Side-chain replacements in a minibinder against a bacterial DUF4336 domain-containing protein

DUF4336 domain-containing target: MPDSLLNPSDTHLSLLQQIDADIWYYDGPTVSFYGMPYTTRMTIIRLGNGKLWVHSPCKLTDSLQQEVDSLGEVCYLIAPNKIHYLFIQQWISSYPDASSYAAPGLLKKCPDIPFSSELISTPNDAWRDQIDQLIFSGSPAMEEVVFFHKASGTLILTDLIENFPTSHFKPWQNHIAKLVGILAPDGQTPADWRISFIFGKDKARTCLKKIQAWQPKKIVIAHGECIWQDVPAFLKRSFRWLD

Starting binder: GPAALAAYLAEHGRDVVTIFYIAKSLVMREDDGISDDDLEGDSEFWRAIARRYRGKLEALKRLARFAFRGMRADDDSDALEAFRQLYRIYRAAQ

Co-folded model of the target and the binder:
């Protein structure tokens, strides 16, 4: 009996889009974020032991859950900054054996979400062999935890780069989006967050140097068009506000 | 209409978007449960905001929330009025 007939995970995925071996993303629903329409996106990494690491989870529908479960056991749920927590409680409830990890500031913001632990500057032992990380520091407004999938060379950001196609916004919204610096192909850190780094740019520059030292080949982001090529040039351009 | 909003943003956009997003940041603090009473002691960045917009913090947050409602409802006259008032606060603080 062929064992491949017993594992539907190797057959077809219609919602999850594959980035590389053992890494996928899913485009979730659009939400309103302070007056602007924002798409949601999550990333899944299958670790060497077959356990799933889920970054910035989107709304969990039955069809999404079916595809996710076909890949492996959901074990690690990641909220990468204090904004990207919207759907994590439904994932915690649906995967009660999974551990959930909160970015800086999120435990205080959401005391009713039963997070297992906080994210710190170094990767958890559970994923350190596959995934590196750091806390992108320098802003008193928000800290984002950045991740790097070593096998595929994929940098995983959330809001540090936003890169919306102009077709996503209404024409008047594109005037705002252009000035904020979040339009593809020249997406950056949103201008309001950039401004909050004014007294912490040395910390942010140190974090950027560490990200560049990972030599990423791809960038997956939460909002807009991901970067699948020319990553060193894109990073230099996207973070020029730190020059 | 939408054309008037677009024209205003084309003329004043950098300054308007700057102050709008400062006000948005203050709203985000409030939504996080962080009091404005702690602004001056929080960090060098928040202290600078508190000094520059002393006496205007509640107005900034109110105008930003009004703008968010107009933007969500595609109500260009409410959004435009909010942006005009934010711009006046920005100019007065120069």
């Amino acid at each position: 009996m062929p064992d491949s007939l017993l594992n539907p995970s190797d057959t077809h995925l219609s919602l999850l889009q594959q980035i590389d071996a053992d890494i996928w993303y899913y485009d979730g629903p659009t939400v309103s974020f302070y007056g602007m329409p924002y798409t949601t996106r999550m990333t899944i990494i299958r670790l060497g032991n077959g356990k799933l690491w889920v970054h910035s989870p989107c709304k969990l529908t039955d069809s999404l859950q079916q595809e996710v479960d076909s890949l492996g056991e959901v074990c690690y749920l990641i909220a990468p900054n204090k904004i990207h927590y919207l759907f994590i409680q439904q994932w915690i409830s649906s995967y009660p054996d999974a551990s959930s990890y909160a970015a800086p500031g999120l435990l205080k913001k959401c005391p009713d979400i039963p997070f297992s632990s906080e994210l710190i500057s170094t990767p958890n032992d559970a994923w350190r062999d596959q995934i590196d990380q750091l806390i992108f520091s320098g802003s008193p407004a928000m800290e984002e935890v950045v991740f790097f999938h070593k096998a595929s060379g994929t940098l995983i950001l959330t809001d540090l780069i936003e890169n919306f196609p102009t077709s996503h916004f209404k024409p008047w919204q594109n005037h705002i989006a252009k000035l904020v610096g979040i339009l593809a192909p020249d997406g950056q850190t949103p201008a309001d967050w950039r401004i909050s780094f004014i007294f912490g740019k040395d910390k942010a520059r140190t974090c950027l140097k560490k990200i560049q030292a990972w030599q990423p080949k791809k960038i997956v982001i939460a909002h807009g068009e991901c970067i699948w090529q020319d990553v060193p040039a894109f990073l230099k351009r996207s973070f020029r506000w730190l020059d | 209409g939408p054309a008037a909003l677009a024209a205003y943003l084309a003329e004043h956009g950098r300054d308007v978007v700057t102050i709008f997003y400062i006000a948005k940041s203050l709203v985000m603090r409030e939504d996080d449960g962080i009091s404005d009473d702690d602004l001056e002691g929080d960090s060098e960045f928040w202290r600078a905001i508190a000094r520059r917009y002393r006496g205007k913090l509640e107005a900034l947050k109110r105008l930003a929330r009004f703008a968010f409602r107009g933007m969500r409802a595609d109500d260009d006259s409410d959004a435009l009025e909010a942006f005009r008032q934010l711009y006046r606060i920005y100019r007065a603080a120069q």

All structures and binding effects here were computed, and none was tested experimentally.

The first candidate combined L5M and D31L in binder helix 1, where Leu5 lay against target Trp172 and Asp31 hydrogen-bonded to target Tyr34. Modeling suggested much looser binding than for the baseline (the best design so far, here the starting one). No reliable binding mode emerged. Leucine cannot keep that hydrogen bond, a plausible cause, but this pair alone could not show which replacement mattered.

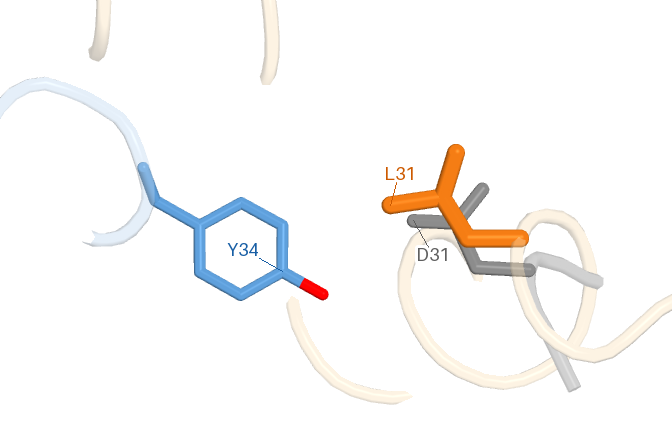
D31L beside target Tyr34, with the old side chain gray, the new one orange and the target residue blue. Here and below, any dashes link polar atoms that lie close in one sampled model; only those that persist from model to model count as bonds in the text.

G13V added a branched side chain in helix 1, where Gly13 only grazed target Leu179. Predicted affinity fell far below the baseline, and the binder could not be placed with any certainty. Valine may have crowded a spot where the helix passed close to the target.

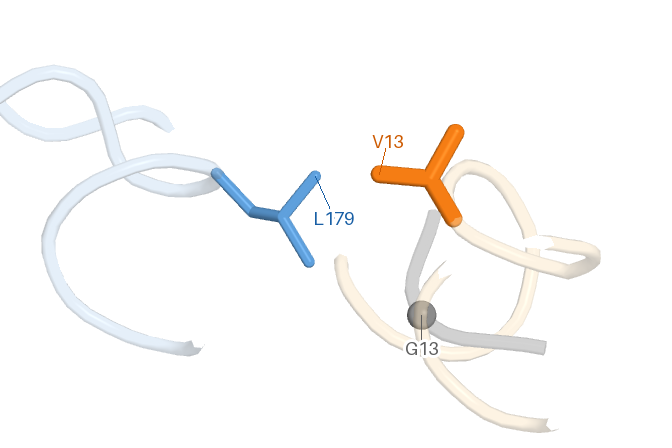
G13V laid onto the earlier design's pose, near target Leu179.

G13K and S25R replaced two small helix 1 residues that lightly touched target Leu179 and Asp192, respectively. The pair was predicted to underperform the baseline badly. There was no dependable complex to inspect. Arginine might seem a natural partner for aspartate, but either long, charged side chain may have lacked room.

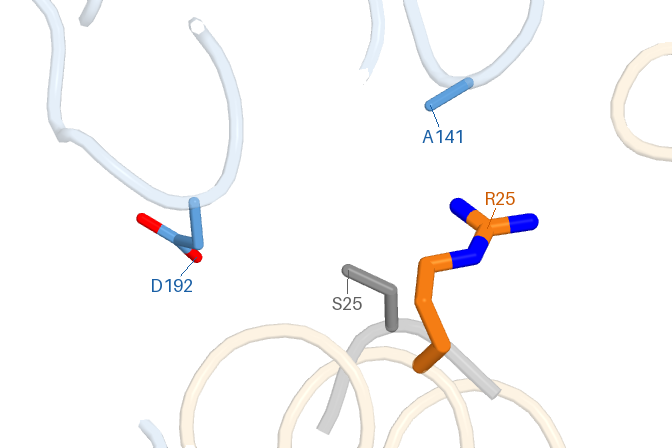
S25R with target Ala141 and Asp192.

D15E lengthened an acidic helix 1 residue that had no lasting contact with the target. Next to the baseline, this candidate was predicted to bind better, and D15E was carried forward. Glu15 made no lasting contact either, so the interface did not explain the gain. Glutamate generally suits helices better than aspartate, which may have helped.

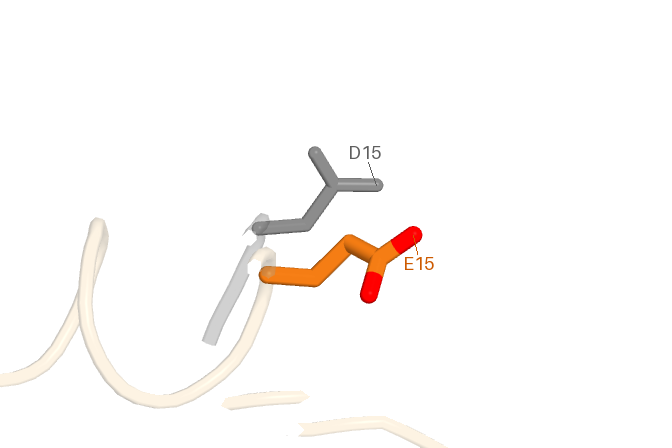
D15E, with no target residue close enough to be drawn.

G13L and R14Y changed neighbors in helix 1 that both brushed target Leu179. The result was a looser predicted binder than the baseline. Leu13 packed against target His175 and Leu179, Tyr14 stayed peripheral, and a binder loop gained polar contacts with target Lys170 and Trp172. However, binder Leu5 and Leu9 lost their packing, suggesting that bulk at position 13 displaced the start of the helix.

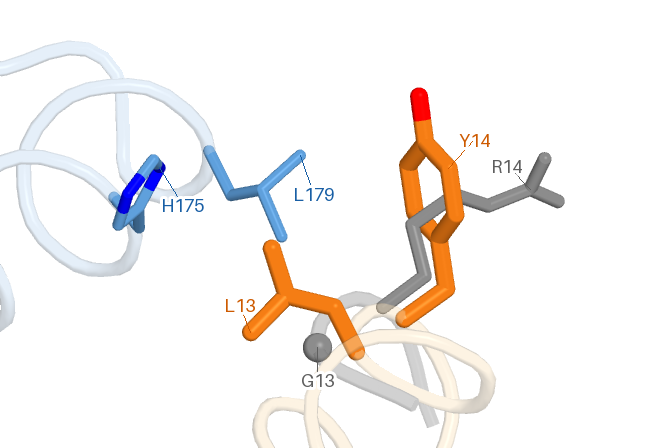
G13L and R14Y with target His175 and Leu179.

E44I in helix 3 came with F68L in helix 4. Glu44 had rested on target Phe199, and Phe68 on target Tyr34. With both made, the binder was expected to grip more loosely than the baseline. The new residues kept those partners, but binder Lys24, Met28 and Phe83 lost their packing against target Phe33, Ile83 and Ile176, respectively. Either replacement could have shifted the wider fit.

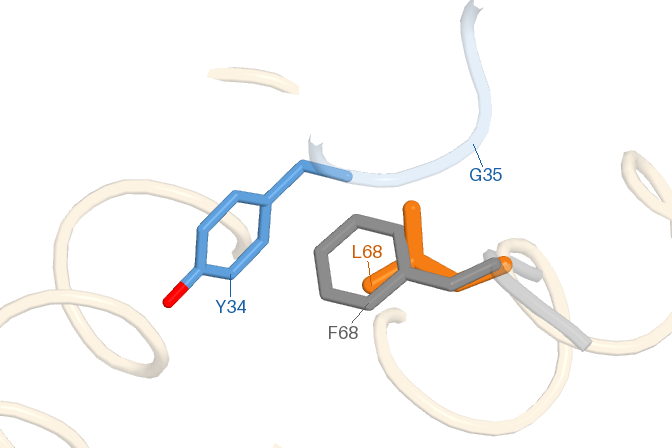
F68L with target Tyr34 and Gly35.

Y21S and M28R both fell in helix 1, where Tyr21 contacted target Ile176, Val180 and Asp192, and Met28 lay against target Tyr34 and Ile83. The calculations pointed to far weaker binding than the baseline, without a trustworthy placement. Losing the ring or putting a charge against a hydrophobic patch could each have been responsible.

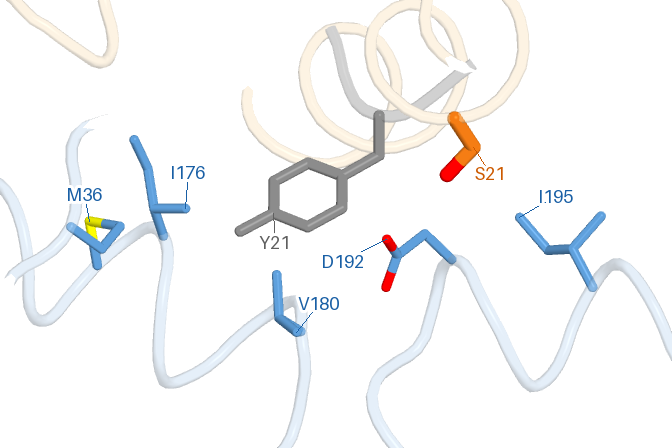
Y21S with target Met36, Ile176, Val180, Asp192 and Ile195.

L9N and G13F altered helix 1 where Leu9 packed against target His175 and Ile176 and Gly13 skimmed target Leu179. Computed affinity decreased relative to the baseline. Phe13 reached all three target residues, while Asn9 held none. Binder Met71 and Ala73 gained backbone hydrogen bonds, but Asp74 lost its salt bridge to target Lys170. The added ring apparently did not make up for what was lost.

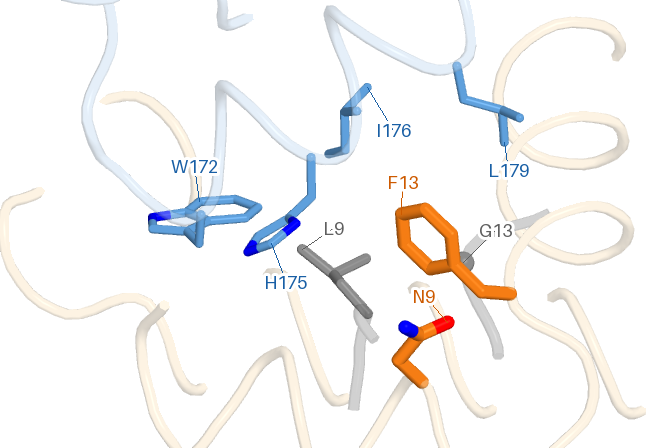
G13F and L9N with target Trp172, His175, Ile176 and Leu179.

D31W alone replaced the helix 1 aspartate that hydrogen-bonded to target Tyr34. Its predicted standing was far below the baseline, and no convincing complex formed. Together with the candidate containing D31L, this suggested that the site needed a small polar partner for the tyrosine and tolerated hydrophobic bulk poorly.

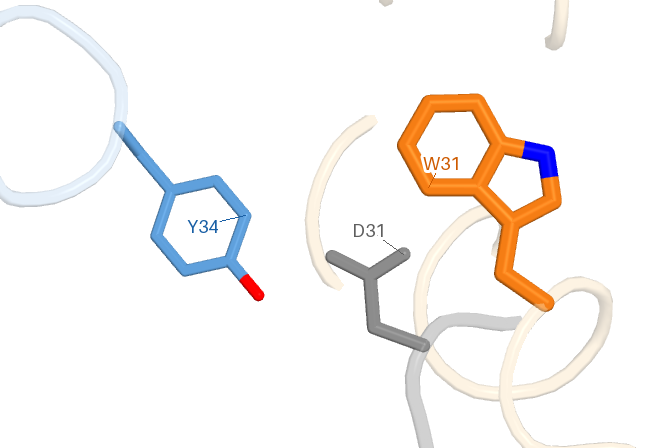
D31W laid onto the earlier design's pose, beside target Tyr34.

L5V shortened the helix 1 residue lying against target Trp172. The candidate was predicted to bind about as well as the baseline and was not kept. Val5 still met that tryptophan, as now did binder Asp76 and Phe83, and Asp76 also formed a salt bridge with target Lys170. This tolerance made D31L the likelier problem in the first candidate.

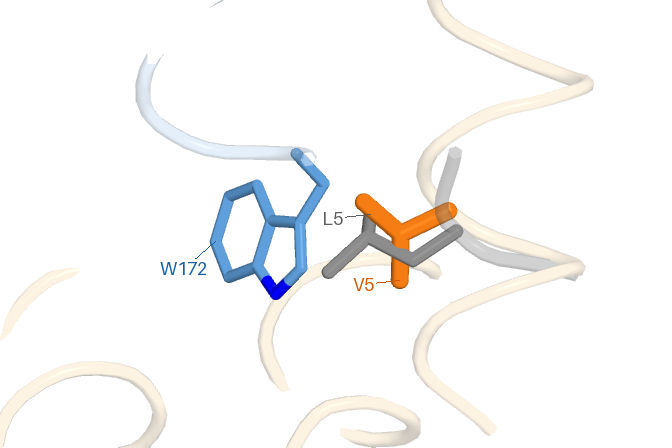
L5V with target Trp172.

F45S in helix 3 was paired with F68L in helix 4. Phe45 had covered target Pro140, Ile195, Ser196 and Phe199, while Phe68 touched target Tyr34. The resulting binder was modeled as far looser than the baseline. Ser45 hardly reached target Ile195 and Ile198, and binder Trp46 came off target Pro140. Leu68 kept its partner, though binder Lys24 and Met28 again lost packing. The earlier F68L candidate had suffered less, so stripping the cover from this largely hydrophobic patch probably added to the damage.

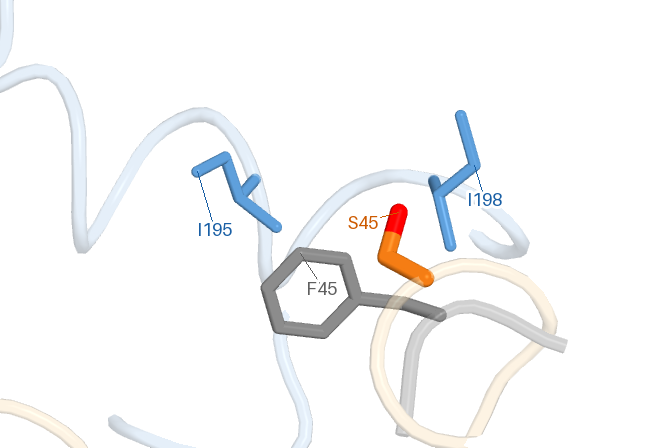
F45S near target Ile195 and Ile198, with the old binder laid onto the new pose.

S25L in helix 1 came with D76P in the loop after helix 4. In the baseline, Ser25 and Asp76 made only glancing contact with target Asp192 and Trp172, respectively. With these replacements the binder was expected to grip more tightly, and both joined the baseline. Leu25 and Pro76 now packed against those same residues. Binder Ala6 reached target His175, and Tyr21 hydrogen-bonded to the target backbone at Leu179 and Val180, although helix 1 lost packing against target Ile176. Leucine may have filled a gap and proline steadied the loop, but neither was tested alone.

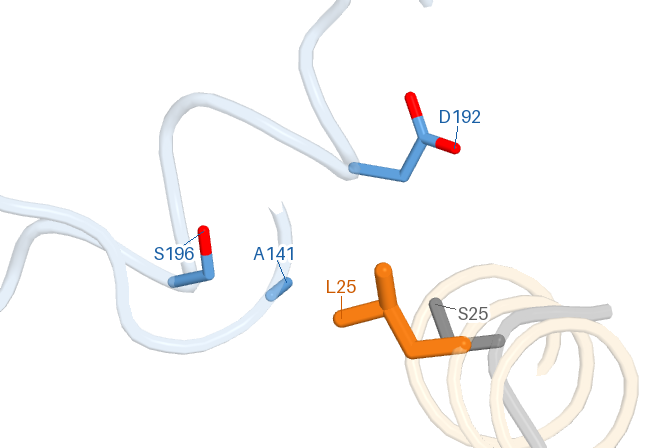
S25L with target Ala141, Asp192 and Ser196.

L9W and A73W enlarged Leu9 in helix 1, by now only skimming target His175, Ile176 and Leu179, and loop residue Ala73, which made a backbone hydrogen bond to target Lys170. The modeled complex suggested looser binding than the baseline. Trp9 met target Leu179, while Trp73 lay against target Gly35, Trp172 and Ile176 and made a backbone hydrogen bond to Gln173. Meanwhile, binder Ala6 left target His175 and binder Tyr21 left target Val180. The large rings seemed to gain contacts at the expense of the existing fit.

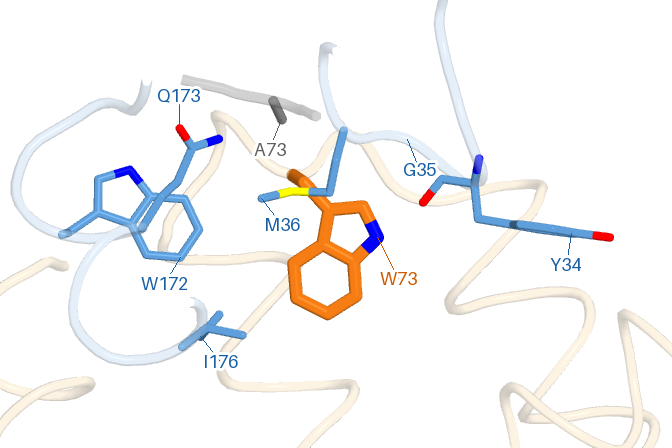
A73W with target Tyr34, Gly35, Met36, Trp172, Gln173 and Ile176, the old binder laid onto the new pose.

Y21S and F45V removed two aromatic rings. Tyr21 in helix 1 had hydrogen-bonded to the target backbone and packed against target Val180, Ala191, Asp192 and Ile195, while Phe45 in helix 3 covered the target patch around Pro140 and Phe199. Predicted affinity increased over the baseline, and both replacements were kept. Ser21 hydrogen-bonded to the backbone of target Asp192, and Val45 retained target Pro140 and Phe199. Binder Leu25 and Ala48 gained target Ser196 and Phe199, respectively, while Met71 left target Trp172. Less bulk may have let the helices settle closer. This cast suspicion on M28R in the earlier Y21S candidate, although the surrounding sequence had since changed.

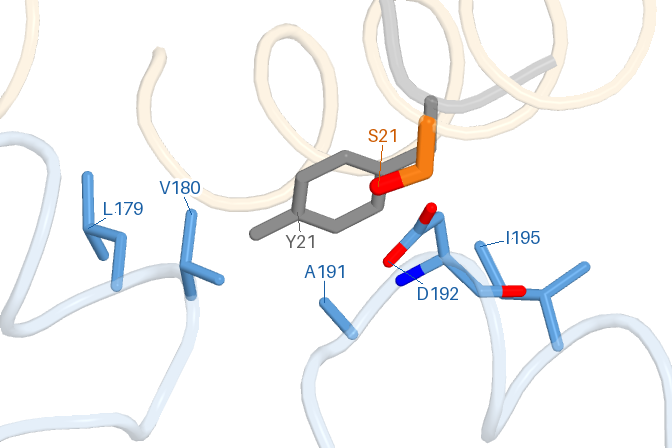
Y21S with target Leu179, Val180, Ala191, Asp192 and Ile195.

M71F in helix 4 accompanied D78E in helix 5. Met71 touched target Gly35, Met36 and Ile176 and made a backbone hydrogen bond to Gln173, whereas binder Asp78 had no persistent partner. The pair roughly matched the baseline in predicted binding and was not kept. Phe71 reproduced the methionine's contacts and Glu78 remained unengaged, so either hydrophobic side chain appeared to serve at position 71.

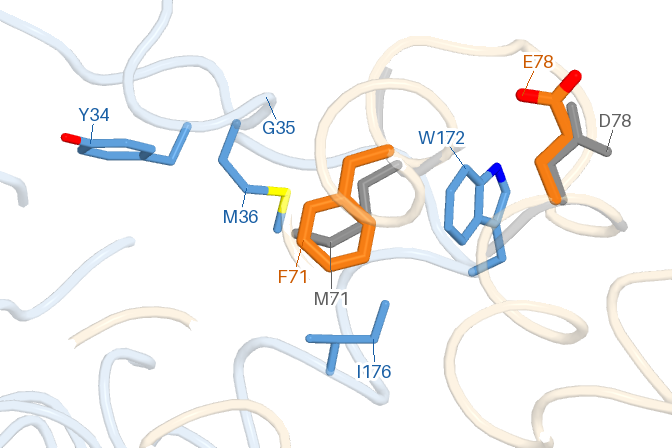
M71F and D78E, with target Tyr34, Gly35, Met36, Trp172 and Ile176.

V45F restored the ring in helix 3, where Val45 touched target Pro140 and Phe199. Next to the baseline, it was predicted to bind about equally well, so valine stayed. Phe45 also reached target Ile195, Ser196 and Ile198, but binder Leu25 lost target Ser196. Since reversing F45V made little difference, the earlier gain most likely came from Y21S.

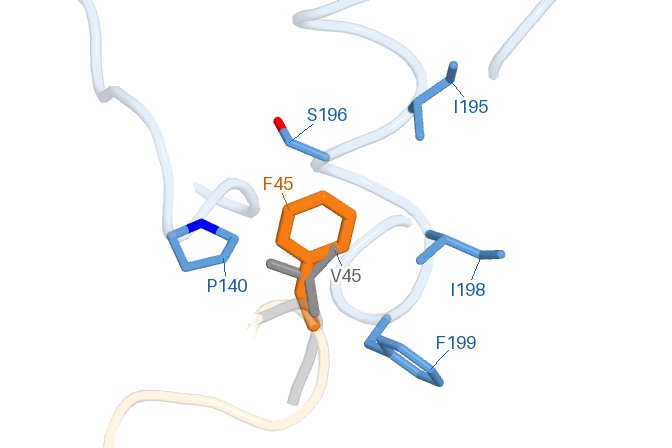
V45F with target Pro140, Ile195, Ser196, Ile198 and Phe199.

The best design overall carried D15E, Y21S, S25L, F45V and D76P, and was predicted to bind far better than the starting binder.

Its sequence: GPAALAAYLAEHGREVVTIFSIAKLLVMREDDGISDDDLEGDSEVWRAIARRYRGKLEALKRLARFAFRGMRADDPSDALEAFRQLYRIYRAAQ

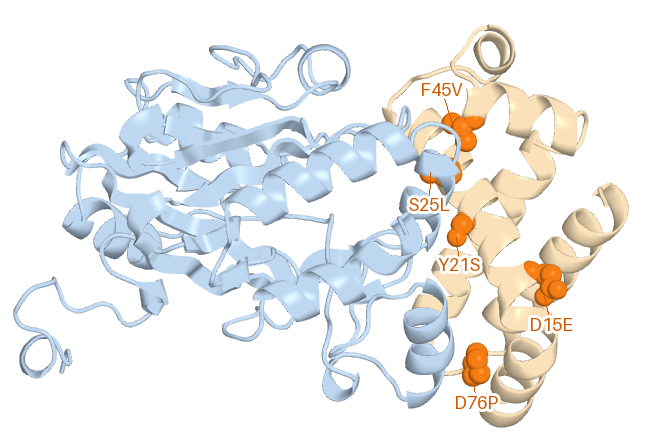
The whole final complex, with the target pale blue, the binder pale orange and side chains that differ from the start as orange spheres.

For this target, the predictions favored surrounding its Tyr34 with the binder's hydrophobic Val27, Met28 and Phe68, plus a hydrogen bond from Asp31. At target Asp192, they favored a small polar Ser21 alongside a salt-bridging Lys24 and a nonpolar Leu25. Target Pro140 and Phe199 appeared to need a hydrophobic residue at binder position 45, with valine sufficient. Binder Leu5 and Pro76 covered target Trp172, and either methionine or phenylalanine suited position 71. Binder Asp32 and Asp74 supplied salt bridges to target lysines, though neither was varied. Away from the interface, glutamate was preferred over aspartate at position 15.

The predictions went against every candidate that replaced binder Gly13 or Asp31, and against combinations containing Arg28, Ser45, Leu68 or tryptophans at 9 and 73. Overall, they favored side chains sized to the available space over larger ones that added local contacts while disturbing others.